# Shaping a minibinder against a bacterial thioredoxin

The target is a bacterial protein of the thioredoxin family, or possibly one domain of it. The site takes in the tryptophan and neighbouring residues of its WCTSC motif, a short helix, and nearby loops.

Target sequence: MLKEINEACLDGFLVHPVAVLIFSSPWCTSCKKLATSLEGLCRRLESRVAFGMCDISANPSIPSKMQVFSVPALIVFKEGREVRRLQGQASEAEISKALEVYL

Starting binder, 88 residues: MSMELLREALRRAKEIIRENGATFRITKSDDGREYEFEIISKKGRELTLLLKLEDDDNLYAIIGDDDMVTISRIKSLDQVDKMMKRVQ

The predicted pose of the binder on its target:
């Protein structure tokens, strides 16, 4: 299950060597489909990758400072630094491929 | 001030919704810093607009439907006009 990310836990989340932050909204059907499609990947990689989800309506300052302007969106962090972002719908295979080089 | 910008943004959003022949329902948080519009356009499309004044004193606007949701930090009413084109 994706960890819910707010301002209080963001810094701790980004300490993980590889982290994936998914930006979502409760109104967004494609965001829910993306989260569901990633459940398998999350389980397979949970010992190596921290997976989190940020509700942009609950935590609008996080996407703002990361310059995320629409959802769904996904940012990959390596050692706290953004190394890749995917905008819009992305398949599990696309996300897995994007992660491979940082694992 | 950021509360004044929130009040102006609310007024402007209501103006634009009405000018486009749309209707809305609005709810307000207990602290008066968050307003949610449930908008029905002239053609029957449903949109949600959230105006949220955060603790960092920034005003954020989130607008969307079940397909696409966008977010902006609002610094002027020009930005309200731009995002509210979604109501058409």
């Amino acid at each position: 299950m994706l960890k819910e990310i707010n301002e209080a836990c963001l810094d701790g989340f980004l300490v993980h060597p590889v982290a994936v932050l998914i930006f979502s909204s409760p109104w967004c059907t494609s965001c829910k489909k993306l989260a569901t499609s990633l459940e398998g990947l999350c389980r397979r990689l949970e010992s190596r990758v921290a997976f989190g989800m940020c509700d942009i309506s609950a935590n609008p300052s996080i996407p703002s400072k990361m310059q995320v302007f629409s959802v769904p969106a996904l940012i990959v962090f390596k050692e706290g630094r953004e190394v890749r972002r995917l905008q819009g719908q992305a398949s599990e295979a696309e996300i897995s491929k994007a992660l491979e080089v940082y694992l | 001030m950021s509360m004044e910008l929130l009040r102006e943004a609310l007024r402007r959003a209501k103006e634009i919704i009405r000018e486009n022949g749309a209707t809305f329902r609005i709810t307000k948080s207990d602290d008066g810093r968050e307003y949610e519009f449930e908008i029905i356009s002239k053609k029957g499309r449903e949109l949600t607009l959230l105006l949220k004044l955060e603790d960092d004193d920034n005003l954020y606007a989130i607008i969307g439907d079940d397909d696409m949701v966008t977010i902006s930090r609002i610094k002027s009413l020009d930005q309200v006009d731009k995002m509210m084109k979604r109501v058409q």

All structures and changes in binding here are predicted by computation, and none is measured.

The binder presents a β-sheet to the target. Each mutant is made from the baseline, the best design so far, and compared with it. Substitutions always refer to the binder and are carried forward only when the mutant becomes the new baseline.

## The sheet and the loop before strand 5

What does I71M do on strand 5?

Prediction: It is harmless. Binder I71 lies against target I56, P60 and F69, and its backbone hydrogen-bonds to that of F69. Methionine keeps the bond and the contacts with I56 and P60, trading side-chain contact with F69 for target P63 and S64. A flexible hydrophobic residue seems an even exchange.

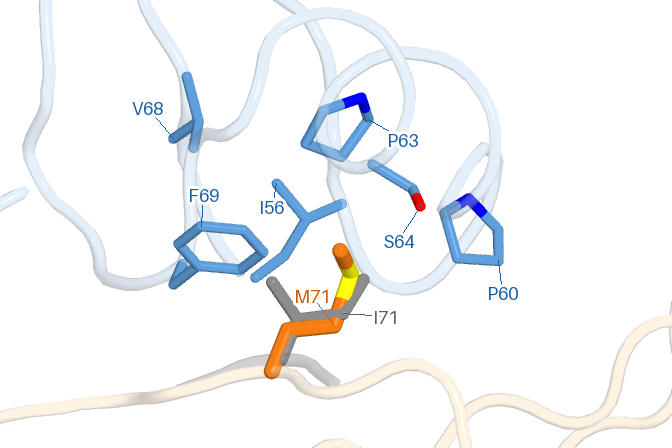
I71M beside target I56, P60, P63, S64, V68 and F69, with the old side chain gray, the new one orange and target residues blue. Dashes in these pictures mark polar contacts in a single prediction; the description keeps to bonds found in a majority of the models.

How does L50N fare on strand 3?

Prediction: The mutant is inferior by the score. Binder L50 rests against target W27 and S57, whereas asparagine only grazes W27. A polar amide is probably a poor substitute for leucine's hydrocarbon surface beside the indole ring.

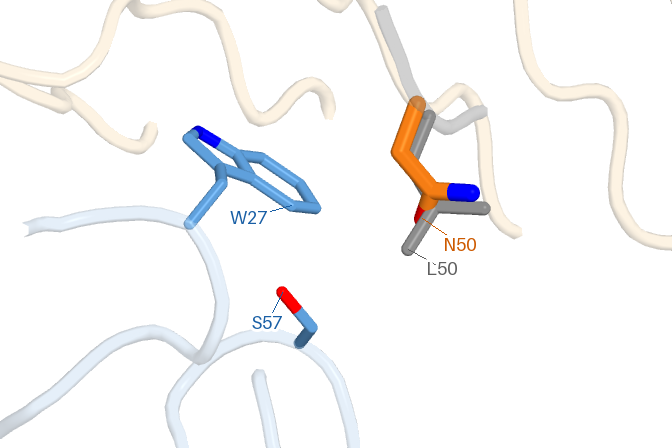
L50N with target W27 and S57.

What about D66M, in the loop before strand 5?

Prediction: Binding is about the same. Binder D66 forms a main-chain hydrogen bond with the main chain of target T29, and methionine does likewise. Since this bond uses no side-chain atoms, the acidic group appears dispensable.

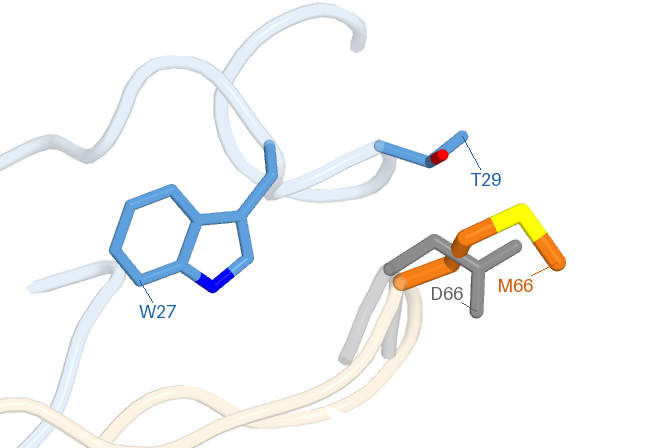
D66M with target W27 and T29.

## The rim and strand 3

What follows from D56G, in the loop after strand 3?

Prediction: There is neither gain nor loss. Binder D56 only brushes target S61, and glycine makes no lasting contact. Binder Y60 also lets go of S61, which suggests that this serine contributes little.

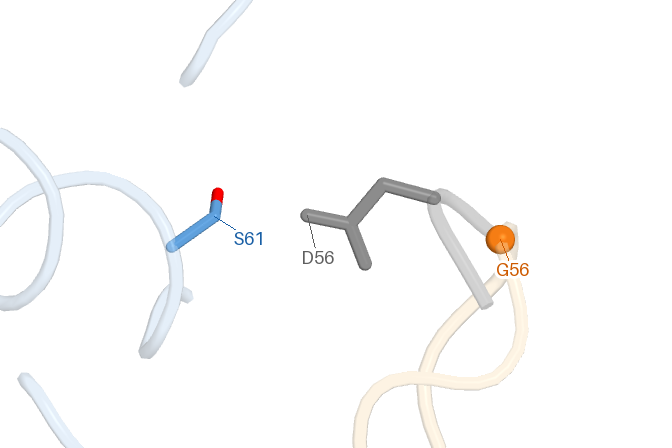
D56G with target S61.

And D56E, at the same position?

Prediction: This substitution is neutral. Glutamate keeps the charge and adds length, yet it loses the faint contact with target S61 and finds no other partner. Binder position 56 seems to lie outside the working interface.

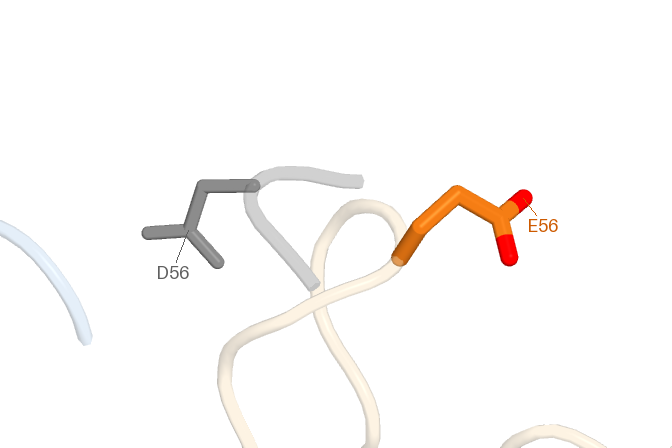
D56E, with the old binder overlaid on the new pose and no target residue near enough to draw.

What happens with L50R+D66Q?

Prediction: The pair brings a large loss. Binder R50 hydrogen-bonds to the side chain and backbone of target S57 but gives up leucine's contact with target W27. Binder K52 loses its own bond to the S57 backbone, while Q66 retains the backbone bond to target T29.

The substitutions are not separated, but arginine is the likelier cause, since position 66 tolerates methionine and L50N also pulls away from W27. New hydrogen bonds need not repay lost hydrophobic contact.

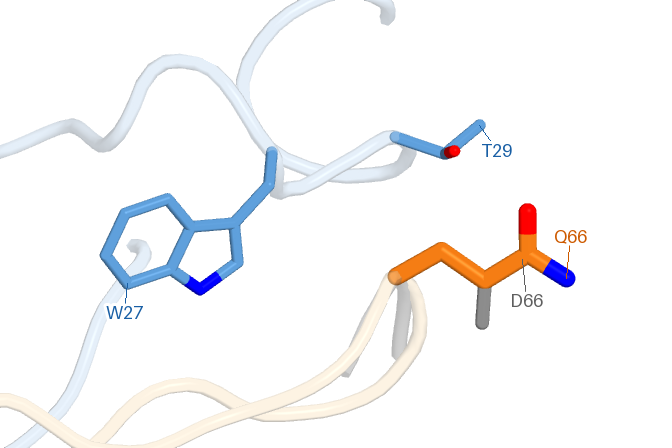
D66Q with target W27 and T29.

What is the effect of E54S, on strand 3?

Prediction: The mutant is superior by the score and becomes the baseline. Binder E54 leans on target P60, which the smaller serine hardly reaches. Less contact does not by itself explain a gain. Possibly a long, charged side chain is awkward against proline's nonpolar ring, and shortening it brings relief.

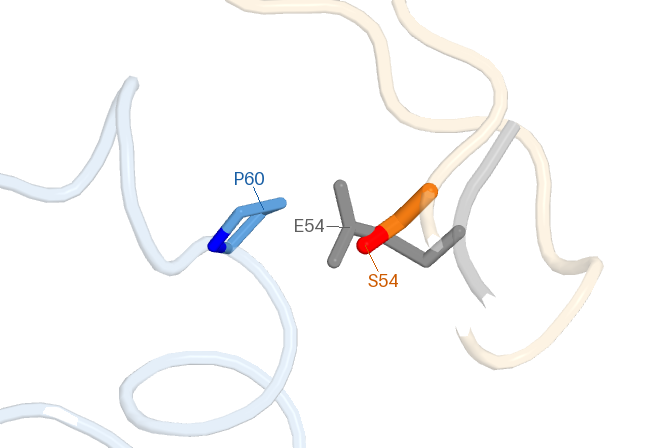
E54S with target P60.

How does T48N compare, toward the other end of that strand?

Prediction: It is helpful, and it joins E54S in the baseline. Both threonine and asparagine lie against target W27, with no new hydrogen bond. The contacts leave the gain unexplained, though removing threonine's β-branch might allow an easier fit beside the ring.

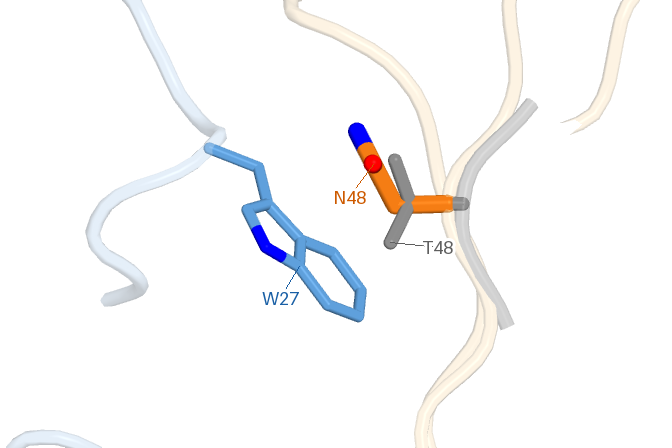
T48N with target W27.

## The middle of the sheet

What does I63L change on strand 4?

Prediction: It changes little. Binder I63 has only glancing contact with target W27, as does leucine. The swap preserves size and hydrophobicity at a position that contributes little surface.

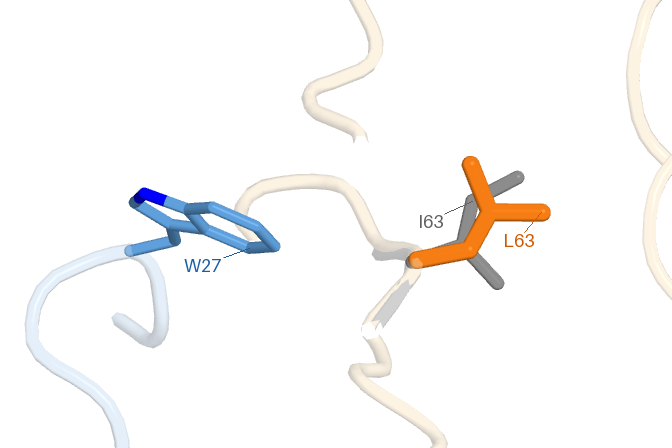
I63L with target W27.

What comes of K52Q, on strand 3?

Prediction: The result is a loss. Binder K52 hydrogen-bonds to the backbone of target S57 and A58 and lies along target P60. Glutamine keeps S57 and P60 but misses A58. Binder L50 also parts from S57, although binder I71 picks up target P63. Lysine's reach and positive charge probably suit these backbone carbonyls better than a shorter, neutral amide does.

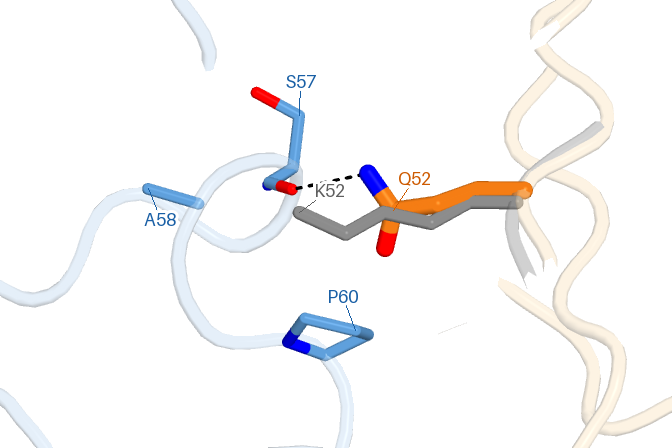
K52Q with target S57, A58 and P60.

How is Y60M received on strand 4?

Prediction: It is very harmful. Binder Y60 spans target P60 and S64 on the short helix, while methionine retains only P60. Aromatic rings stack well against proline, and a broad, rigid ring probably covers this surface in a way that a thin, flexible chain cannot.

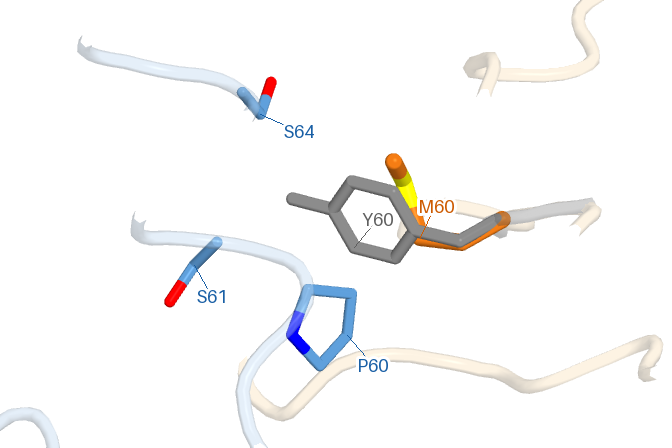
Y60M with target P60, S61 and S64.

## Strand 5 and its approach loop

What does I71Y do?

Prediction: The mutant is far inferior by the score. Tyrosine keeps target I56 and F69, including the backbone pairing, and adds contacts and hydrogen bonds to the backbone of target P63, S64 and V68. However, it leaves target P60, and binder Y60 loses target S64.

The ring may be too bulky for a space that accepts isoleucine or methionine, and so disturbs its neighbour. As with arginine at 50, extra hydrogen bonds accompany a poorer prediction.

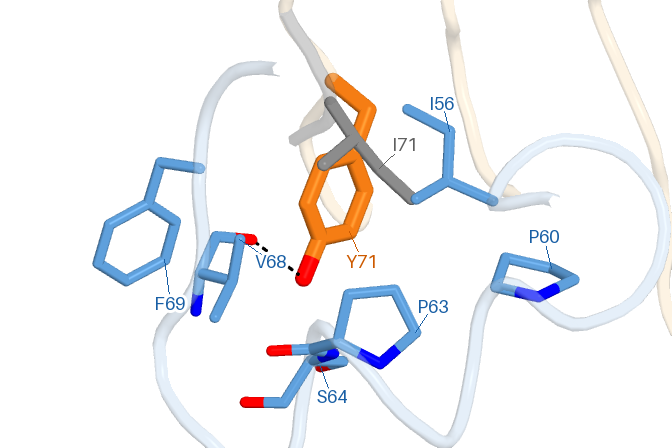
I71Y with target I56, P60, P63, S64, V68 and F69.

How does S2P+T70F turn out?

Prediction: The pair gives a gain, and both substitutions enter the baseline. Binder position 2, in the first helix, makes no lasting target contact as serine or proline. On strand 5, phenylalanine replaces threonine against target S70 and may cover more surface there, but neither substitution is tested alone.

Binder K52 loses its bond to target A58 despite the gain. That bond is apparently not essential, so it may not be the whole explanation for K52Q.

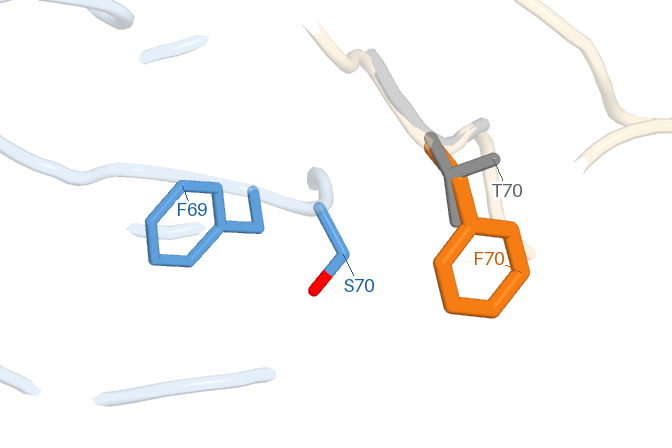
T70F with target F69 and S70.

What about D66N+D67E, side by side in the loop?

Prediction: The pair is harmless. In this baseline, the backbone of binder D66 bonds to the backbones of target T29 and S30, and the backbone of binder D67 bonds to S30. All these bonds survive, as expected of a loop that grips through its main chain.

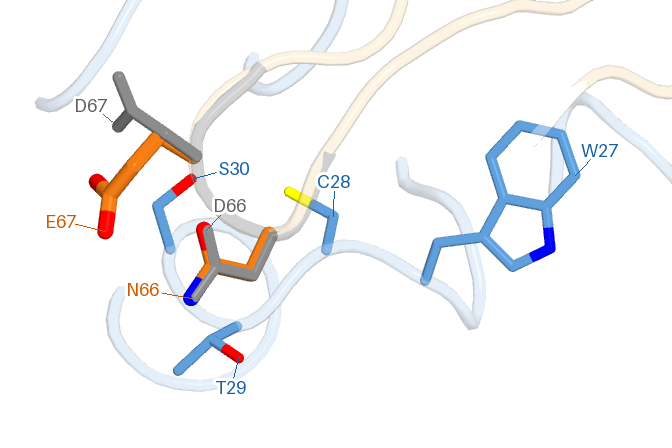
D66N+D67E with target W27, C28, T29 and S30.

## Across the sheet and loop

What is the effect of L49G, on strand 3?

Prediction: The mutant is level with the baseline. Leucine and glycine both just skim target W27, while binder Y60 gains contact with target S61 and binder M68 with target S70. Side chains alternate along a strand, so position 49 probably points away from the face that 48 and 50 present. Its effect on folding stability is a separate question.

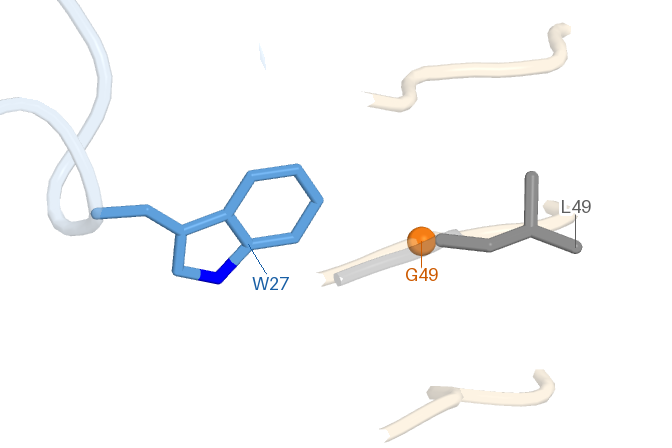
L49G with target W27.

How does S54D+D66K compare?

Prediction: No clear change emerges. Binder position 54 trades a faint contact with target P60 for a faint one with target S61. Binder K66 keeps the backbone bonds to target T29 and S30 despite the charge reversal. Unless the substitutions offset each other, aspartate is acceptable at 54, suggesting that glutamate's drawback is length more than charge.

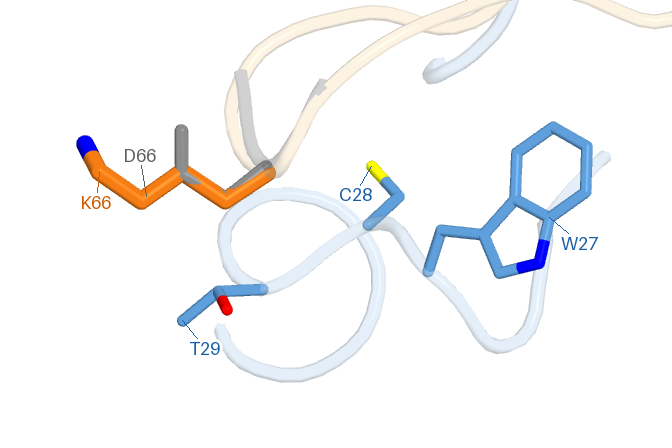
D66K with target W27, C28 and T29.

What happens with I62Y, on strand 4?

Prediction: A large loss follows. Binder I62 nestles among target W27, I56 and S57. Tyrosine keeps these partners and adds a hydrogen bond to the I56 backbone, and binder M68 gains target S70. Around it, though, binder L50 loses target S57, binder K52 loses target P60, and binder Y60 loses target S64. The larger ring seems to wedge the centre of the interface apart.

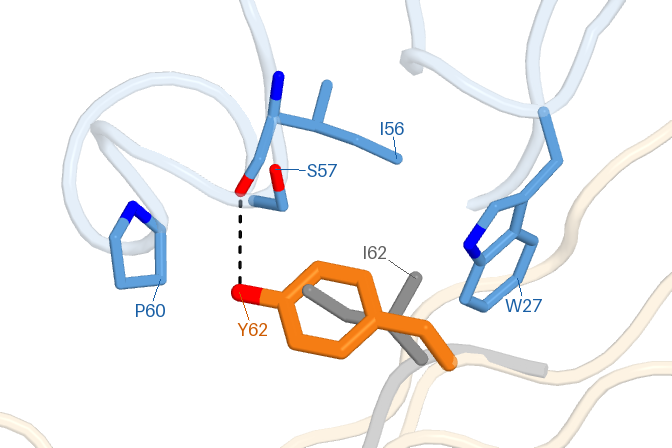
I62Y with target W27, I56, S57 and P60.

What comes of D67P+I71V?

Prediction: The pair is harmful. Proline has no backbone NH to donate, and binder position 67 loses its bond to target S30, merely grazing S30 and C28. Binder D66 also loses its bond to target T29. Valine keeps target I56 and F69 but exchanges target P60 for P63.

Farther off, binder E36 loses a hydrogen bond to target W27, and binder I62 loses target I56. New contacts from binder K52, Y60 and V69 to target A58, S61 and C28, respectively, do not appear to compensate. The disrupted loop, the shorter side chain at 71, or both could be responsible.

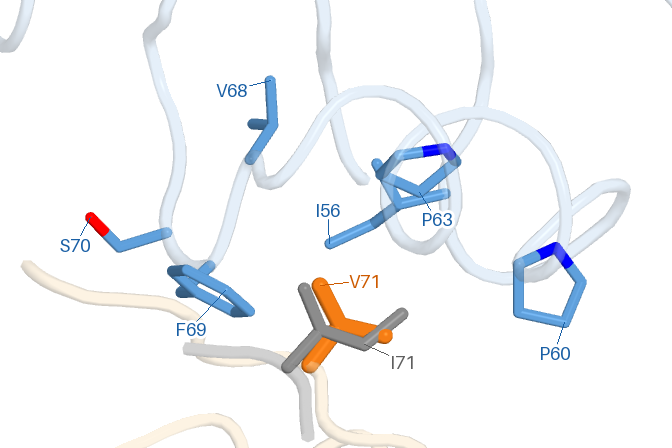
I71V with target I56, P60, P63, V68, F69 and S70.

What does N48M do on strand 3?

Prediction: It makes no real difference. Methionine lies against target W27 just as asparagine does, so the earlier gain is unlikely to depend on the amide. Both residues lack threonine's β-branch, which fits an explanation based on shape without proving it.

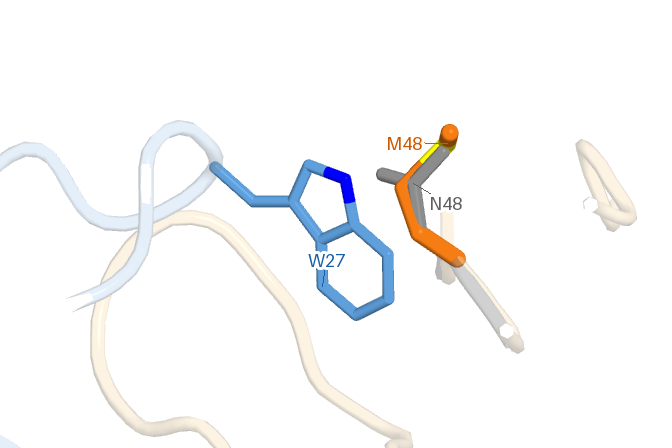
N48M with target W27.

## The whole interface

The best design carries S2P+T48N+E54S+T70F. It is far superior to the starting binder by the score, and its interface is predicted with confidence.

Final binder: MPMELLREALRRAKEIIRENGATFRITKSDDGREYEFEIISKKGRELNLLLKLSDDDNLYAIIGDDDMVFISRIKSLDQVDKMMKRVQ

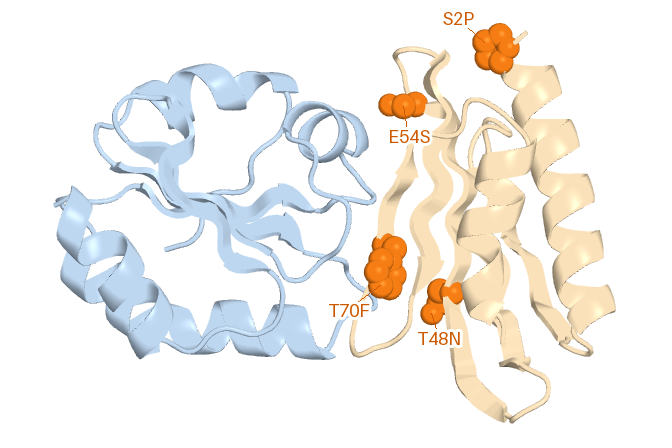
The final complex, with the target pale blue, the binder pale orange and the side chains that differ from the start as orange spheres.

What does this target want from a binder? Around target W27, I56 and S57, the predictions favor medium-sized aliphatic residues, leucine at binder 50 and isoleucine at 62. Asparagine or methionine suits binder 48. Binder V69 and E36 also contact W27, though neither is varied.

Along the target's short helix, they favor tyrosine at binder 60 over target P60 and S64, lysine at 52 reaching the target S57 backbone, and a short side chain at 54. Binder 71 does best with isoleucine or methionine, both of which reach target I56 and P60. Phenylalanine at binder 70 is favored together with S2P.

The favored designs also preserve main-chain hydrogen bonds, from binder V69 to target V71, from binder I71 to target F69, and from binder 66 and 67 to the target's T29–S30 segment. Side-chain identity seems to matter little at binder 49, 56 and 66.

The predictions argue against polar or charged residues at binder 50, glutamine at 52, methionine at 60, tyrosine at 62 or 71 and, less certainly, proline at 67. Above all, they favor a snug fit across the sheet over extra hydrogen bonds that come at the expense of neighbouring contacts.